The target was a putative bacterial pterin-4-alpha-carbinolamine dehydratase, or possibly one domain of it, and the binder was a nanobody.

Target sequence: MSKLSESEVAELLTALTDWELDPESGAIVRHLEFPTFADAIQFVNRVAQDADDHDHHPDIDIRYRRLKVALISHDVGGLTKRDSRMARLIDEQVRRSGM

Starting nanobody: QVQLVESGGGLVQPGGSLRLSCAASGFTISNYLFNWYRQVPGQGLEWVTSIFRNGSTLYADSVKGRFTVSRDNPKSTVSLQMNSLKPEDTGVYYCMALRVGPGGPVHWGQGTQVTVSS

Computed backbone of the complex, before any changes:
């Protein structure tokens, strides 16, 4: 799985407008806030199932009902199509959560 | 009325510099990413550079090291500093603004001509 070029990353982020590039890590990041802590944890559990099913896992930072979700392919030191696919699955989980 | 207006284009000799400006009116740019594209005659649009709302940037390989994109949210402007210009940089440069979030609007400027010729 090859590392995306900057042109490919720009195209990705133009399509995935809820995600932003973190210049320090090279990851794409989405920030989320849920009505309750339980809602945030339920969401994390649904994402965990998708991540296991696709063998590609985001970094998830949980602060009460706020989440920071980060995607990067550590084996290549950058973004790959695995990251864009998982980002789309996470966006779908956000939509299913009624957000 | 929402509008993006590019300016700063013109005729310049190879090795010269130009600074393009993209001025936004009718909306607050803080939640927008901006792309610069260029149109070379007889070809499609070519992505040049992106600047995200957090200030991070990406550049096409053909312009990296020569072009610098920046944003000034209080002044509602995005700028493209173009140095060491080459004839292949000739084209119509467009800025495009895209609001972060689902269903966010896309705004395009009408373009500014850059001509690099002896």
């Amino acid at each position: 799985m090859s590392k995306l070029s900057e042109s490919e990353v720009a195209e990705l982020l133009t399509a995935l407008t809820d995600w932003e590039l973190d210049p320090e890590s090279g990851a794409i990041v989405r920030h989320l806030e849920f009505p309750t802590f339980a809602d945030a944890i339920q969401f994390v559990n649904r994402v965990a199932q998708d991540a296991d099913d696709h063998d590609h896992h985001p970094d998830i930072d949980i602060r009460y009902r706020r989440l920071k979700v980060a995607l990067i392919s550590h084996d290549v030191g950058g973004l790959t199509k695995r990251d864009s696919r998982m980002a789309r699955l996470i966006d779908e989980q956000v939509r299913r959560s009624g957000m | 009325q929402v509008q993006l207006v590019e300016s700063g284009g013109g005729l310049v000799q190879p090795g010269g510099s130009l600074r393009l400006s993209c001025a936004a009116s009718g909306f607050t740019i803080s939640n927008y990413l901006f792309n610069w594209y260029r149109q070379v005659p007889g070809q499609g649009l070519e992505w040049v550079t992106s600047i995200f709302r957090n200030g991070s940037t990406l550049y096409a390989d053909s312009v990296k090291g020569r072009f610098t994109v920046s944003r000034d949210n209080p002044k509602s402007t995005v700028s493209l500093q173009m140095n060491s210009l080459k004839p292949e940089d000739t084209g119509v440069y467009y800025c495009m603004a895209l609001r972060v979030g689902p269903g966010g609007p896309v705004h395009w400027g009408q373009g500014t001509q850059v001509t690099v010729s002896s």

The site comprised a helical face of the target (E6 to T14), a loop (T17, D18), a short strand (E20 to D22) and P23. Binder framework residue W47 rested against the helix, where K64 formed a salt bridge with target E6. Numbering is sequential along each chain and follows no antibody scheme.

All complexes were modeled, so structures and binding outcomes alike are predictions, not measurements. Each variant carried mutations in the binder and was compared with its parent, the best design so far.

## Variant 1

L58M+Y59V+G101Q altered CDR2 and CDR3. L58 had lain against target E6, V9, A10 and L21, while the backbones of Y59 and G101 hydrogen-bonded to target E6 and T17, respectively. Predicted binding was greatly impaired. No reliable pose emerged, leaving the responsible mutation unidentified.

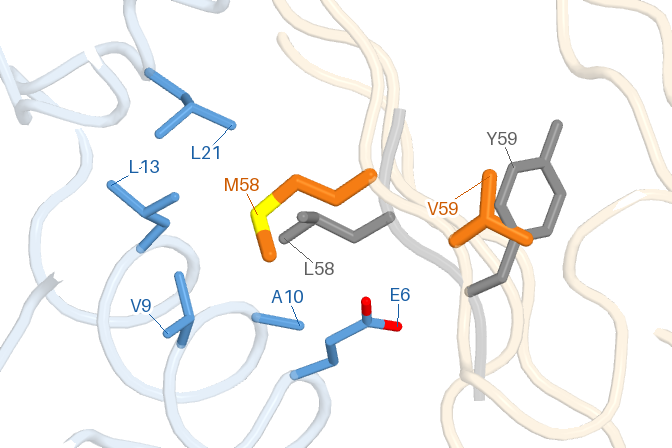
L58M+Y59V near target E6, V9, A10, L13 and L21, with old side chains gray, new ones orange and target residues blue. Throughout, dashed lines are the polar contacts of just the one model drawn; the text follows the consensus of the predictions, so the two can differ.

## Variant 2

In N54D+L98N+R99L, N54 (CDR2) had hydrogen-bonded to the backbone of target L21. In CDR3, L98 had covered target T14 and T17, and R99 grazed T17. The predicted hold was far looser, with no dependable pose. Aspartate lacks asparagine's hydrogen-bond donor and may also have been repelled by the target's acidic strand.

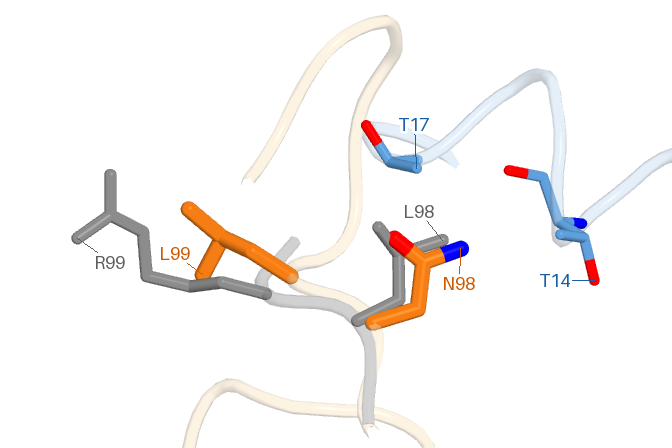
L98N+R99L on the parent's pose, beside target T14 and T17.

## Variant 3

Y59F+L98S+G101W replaced L98, which met target T14 and T17, and the residues whose backbones bonded to target E6 and T17. The modeled combination appeared to impair binding severely. Its placement was uncertain, but serine offers little contact surface, and tryptophan may have restricted a loop that glycine kept flexible.

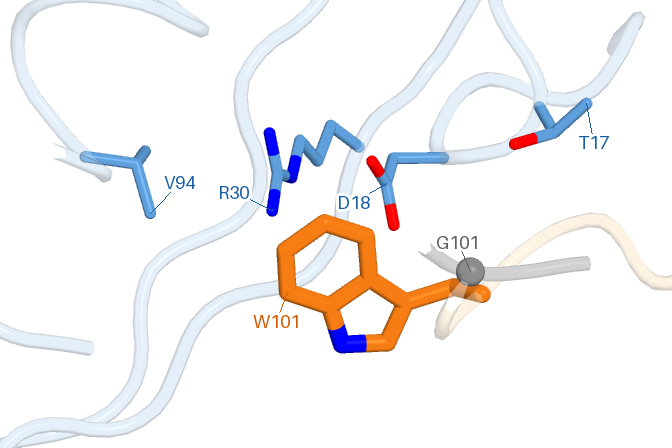
G101W on the parent's pose, with target T17, D18, R30 and V94.

## Variant 4

L58Q+Y59K+R99K changed the two CDR2 residues beside target E6 and the arginine skimming target T17. The binder was predicted to bind far less avidly. No convincing complex formed; glutamine plausibly suited the nonpolar patch of target V9, A10 and L21 less well than leucine.

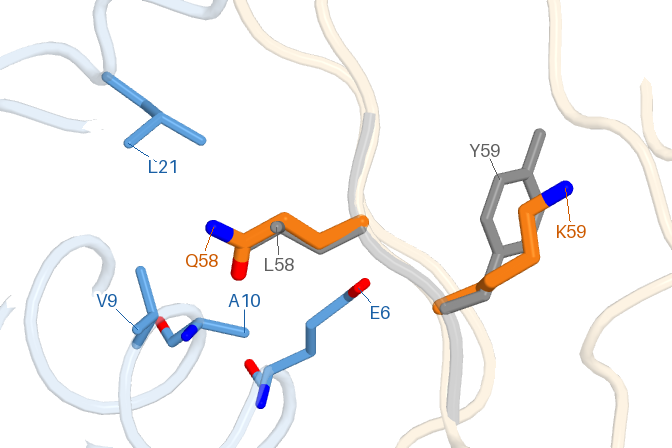
L58Q+Y59K on the parent's pose, near target E6, V9, A10 and L21.

## Variant 5

N35L+L58H+V100R involved N35 (CDR1), hydrogen-bonded to target T14, L58 on the nonpolar patch, and V100 (CDR3), marginally touching target T17. Grafting these onto the parent greatly loosened its predicted grip. The pose was unresolved, although leucine could not have made N35's side-chain bond and histidine brought polarity to the patch.

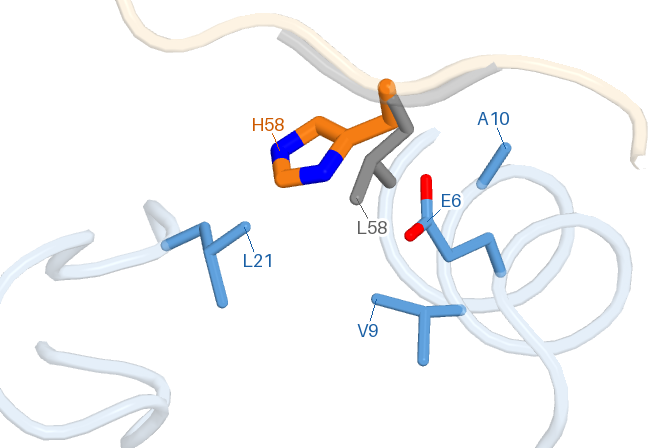
L58H on the parent's pose, against target E6, V9, A10 and L21.

## Variant 6

S50A+L58M+G101L replaced S50 (CDR2), which brushed target A10, along with L58 on the patch and G101 at target T17. The modeled complex was much weaker and had no trustworthy pose. Methionine preserved hydrophobicity, so shape at position 58 or the loss of glycine may have mattered.

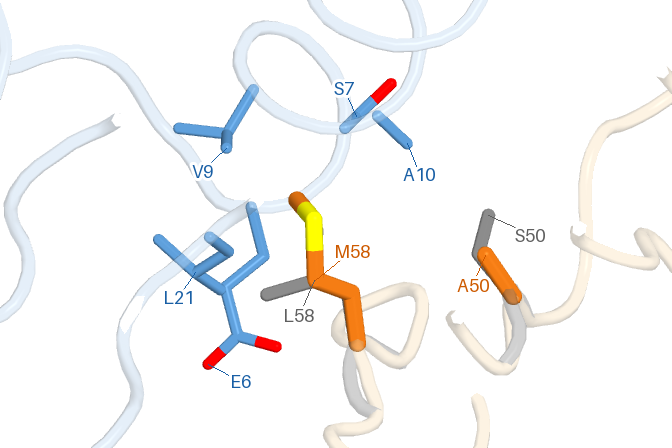
S50A+L58M on the parent's pose, near target E6, S7, V9, A10 and L21.

## Variant 7

In L33V+N54V+L58M, L33 (CDR1) had just reached target L13, N54 had bonded to target L21, and L58 had covered the patch. Predicted binding was strongly impaired. No pose was secure, but valine's inability to form the side-chain hydrogen bond offered one explanation.

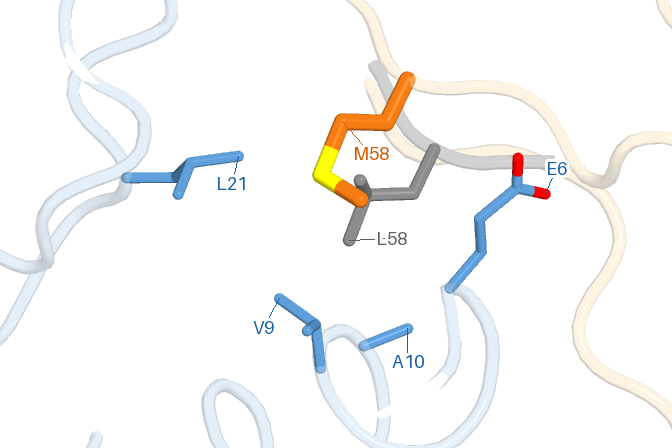
L58M with target E6, V9, A10 and L21.

## Variant 8

T28S+N54D+R99L combined a CDR1 position lacking steady contact with N54, bonded to target L21, and R99, grazing target T17. The expected hold was far looser, again without a settled pose. N54D+R99L recurred from variant 2, casting suspicion on that pair without separating its members.

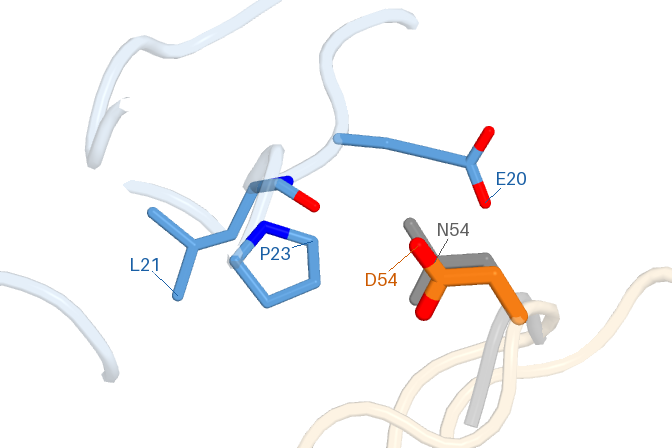
N54D on the parent's pose, near target E20, L21 and P23.

## Variant 9

L98Q+P102R+P105V lay entirely in CDR3. L98 had covered target T14 and T17, P102 had brushed target D18, and P105 made no lasting contact. The modeled combination appeared to enhance binding greatly, and it became the parent.

Q98 still lay against target T14 and now hydrogen-bonded to the backbone of target L13, whereas R102 and V105 made little or no contact. Binder F52, N54 and V100 gained packing against target L21, P23 and E20, respectively. Lost were N35's bond to target T14, R53's packing (but not its salt bridge) with target E20, and one of G101's bonds to target T17. Glutamine may have reached a backbone partner that the shorter asparagine and serine could not, although removing the prolines may also have relaxed the loop.

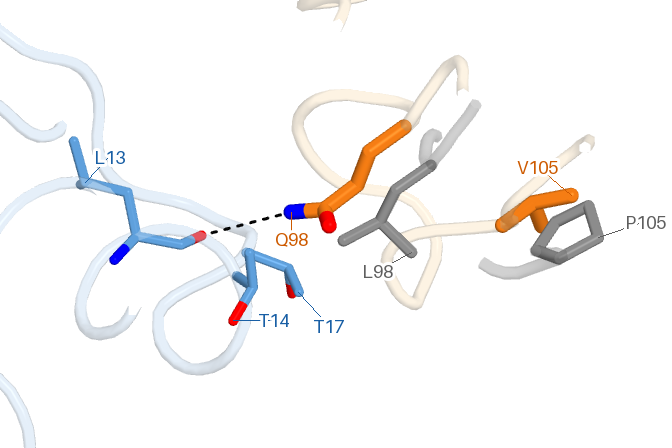
L98Q+P105V with target L13, T14 and T17.

## Variant 10

F52N+S56A+L58Q altered CDR2, where F52 had contacted target L13 and L21, S56 target P23, and L58 the patch. The binder was expected to bind much less avidly than its new parent. It could not be placed reliably, probably because polar amides had replaced hydrophobic side chains facing target leucines.

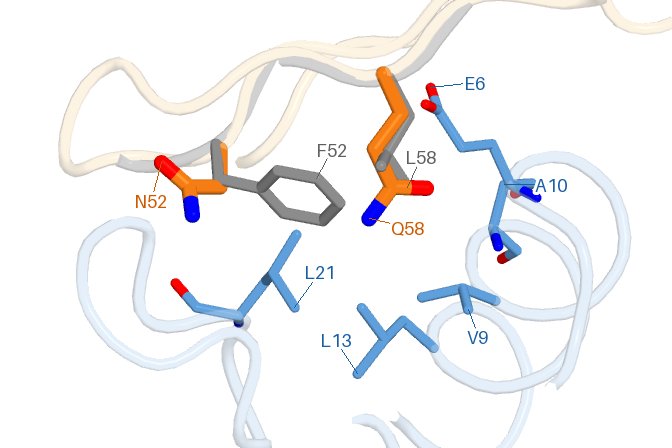
F52N+L58Q on the parent's pose, near target E6, V9, A10, L13 and L21.

## Variant 11

F52L+L58N+Y59K again changed the residues covering target L13 and the patch, plus the tyrosine backbone-bonded to target E6. These mutations sharply loosened the predicted grip, leaving no credible pose. A smaller side chain at 52 and a polar one at 58 may have buried too little nonpolar surface.

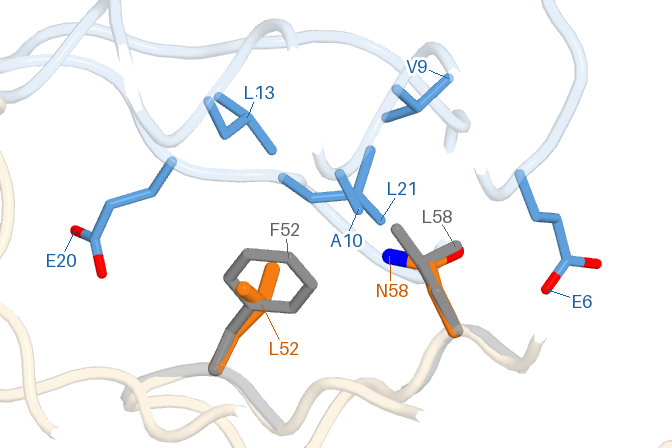
F52L+L58N on the parent's pose, near target E6, V9, A10, L13, E20 and L21.

## Variant 12

In N35K+R53H+R99K, R53 (CDR2) had formed the salt bridge with target E20, while N35 and R99 only skimmed target T14 and T17. The predicted complex was far weaker, its geometry undetermined. Histidine, shorter and mostly neutral, was unlikely to sustain the bridge.

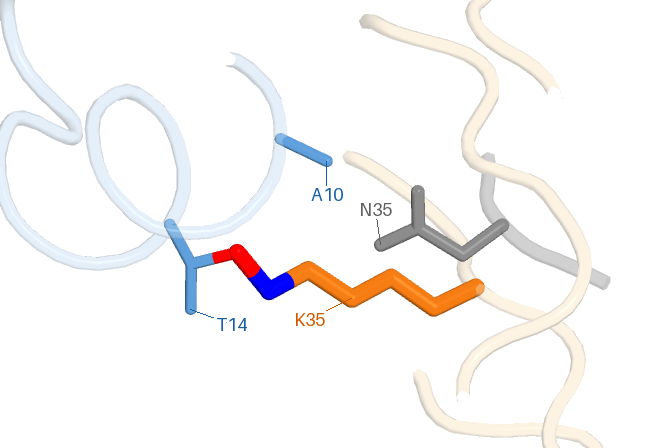
N35K beside target A10 and T14.

## Variant 13

R53F+R99G+V100A replaced both R53 and V100, which engaged target E20, and R99 at the edge of target T17. Modeled binding was heavily impaired, with no firm pose. Removing the positive charge and trimming the valine probably left the target glutamate poorly partnered.

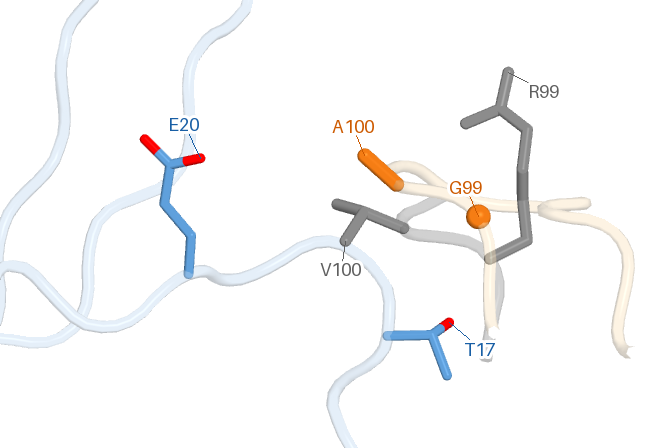
R99G+V100A near target T17 and E20.

## Variant 14

In L33N+S56I+V106K, only S56 had a steady contact, with target P23; L33 and V106 (CDR3) had none. The predicted hold was tighter, and this variant became the parent.

I56 lay against both target L21 and P23, while N33 and K106 made no steady contact. Binder F52 and L58 ceased packing against target L21, and N54 against target P23. Isoleucine thus appeared to take over this nonpolar surface, a likely source of the gain, although it was not tested alone.

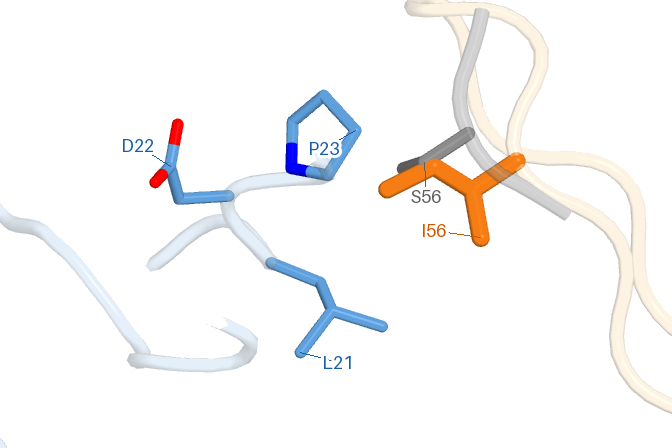
S56I with target L21, D22 and P23.

## Variant 15

R53Q+T57N+G101W affected the salt bridge to target E20, a slight CDR2 contact with target E6, and the residue backbone-bonded to target T17. The modeled changes appeared to impair binding greatly. W101 kept that bond and added contact with target D18, and N57 remained peripheral. Q53 made only a hydrogen bond to target E20, suggesting that the lost charge mattered.

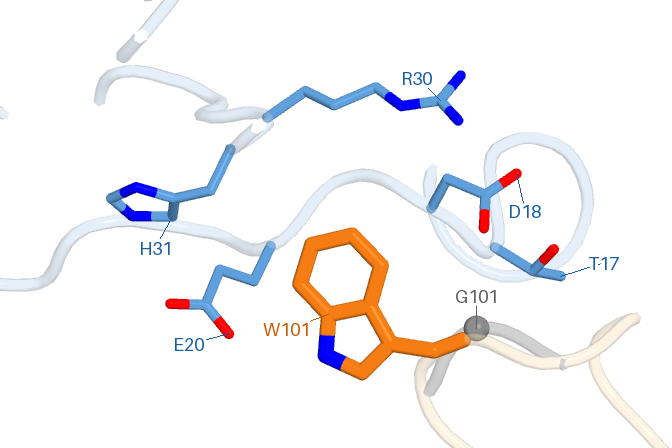
G101W with target T17, D18, E20, R30 and H31.

## Variant 16

F52Y+N54D+L58P changed F52 on target L13, N54 bonded to target L21, and L58 on target E6, V9 and A10. The binder was predicted to bind far less avidly, and no pose was well supported. Proline may have distorted the binder's strand, compounding the loss of the asparagine donor.

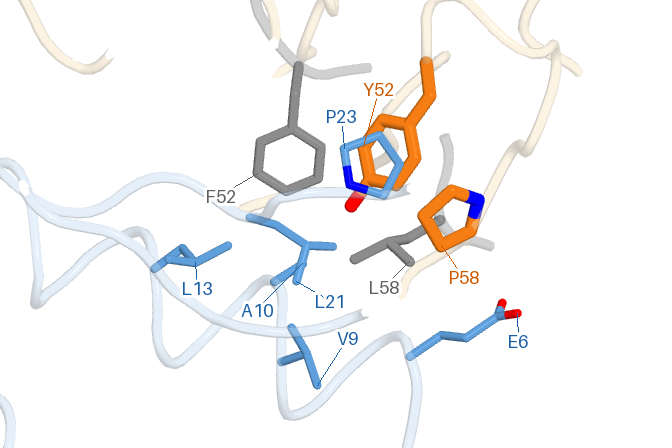
F52Y+L58P near target E6, V9, A10, L13, L21 and P23.

## Variant 17

In L58V+G101F+G103P, L58 had covered the target helix, G101 had bonded to target T17, and G103 (CDR3) had grazed it. The parent's predicted grip loosened greatly.

V58 reached only target E6. F101 kept the backbone bond and contacted target D18 and E20, P103 remained marginal, and binder R53 and Q98 gained packing against target E20 and T17, respectively. These additions apparently could not offset uncovering target V9 and A10, or stiffening CDR3.

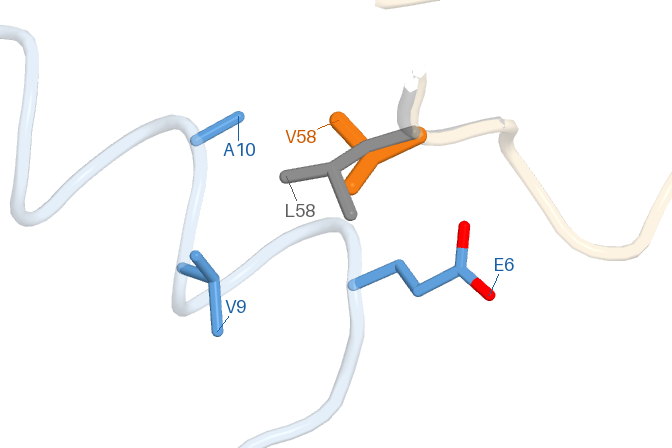
L58V against target E6, V9 and A10.

## Variant 18

F52Y+R53S+R99P replaced F52 on target L13, R53 paired with target E20, and R99 skimming target T17. The modeled complex was weaker, though less drastically than in the other losses. Y52 and P99 retained their predecessors' contacts, but S53 had no steady partner, making the lost salt bridge the likeliest cause.

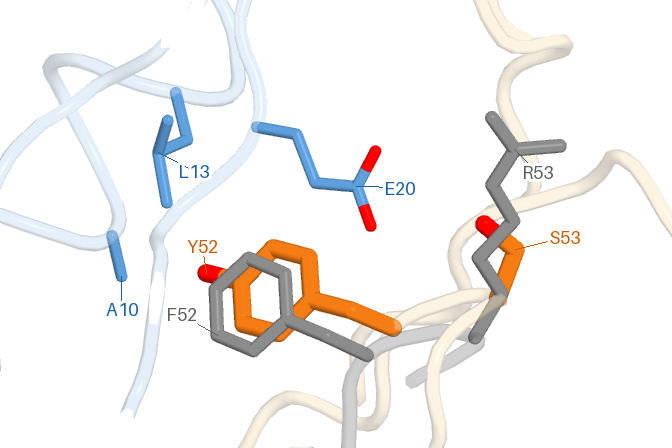
F52Y+R53S near target A10, L13 and E20.

## What the predictions favored

The best design was variant 14, carrying L33N+S56I+L98Q+P102R+P105V+V106K. It had a confidently modeled interface and was predicted to bind far better than the starting nanobody.

Final sequence: QVQLVESGGGLVQPGGSLRLSCAASGFTISNYNFNWYRQVPGQGLEWVTSIFRNGITLYADSVKGRFTVSRDNPKSTVSLQMNSLKPEDTGVYYCMAQRVGRGGVKHWGQGTQVTVSS

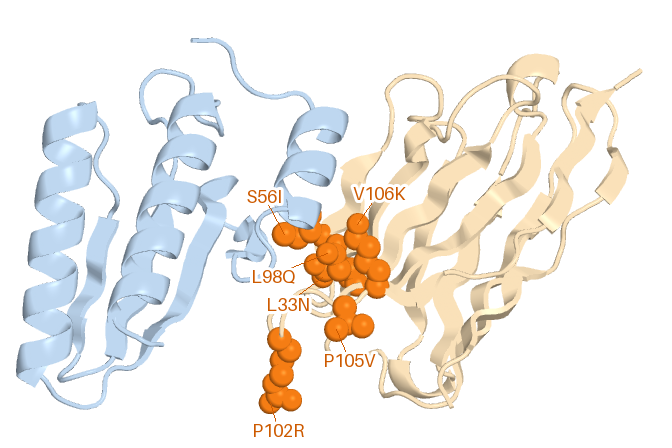
The whole final complex, with the target pale blue, the binder pale orange and side chains differing from the start as orange spheres.

Because mutations always came in groups, preferences at individual positions remained inferences. The predictions favored hydrophobic cover from binder W47 and L58 on the target helix, an aromatic residue at 52 on target L13, and isoleucine at 56 across target L21 and P23.

Around this core, they favored R53 and K64 opposite target E20 and E6, with V100 also against E20. Neutral amides suited the exposed target backbone: N54 bonded to L21, and Q98 to the helix end (T14 in the final model, L13 earlier). Binder Y59 and G101 supplied backbone bonds to target E6 and T17.

The changes to avoid were those found only in variants with weaker predicted binding: replacing L58, even conservatively, removing the charge at 53, losing the donor at 54, shortening the side chain at 98, or enlarging G101, even where this added contacts.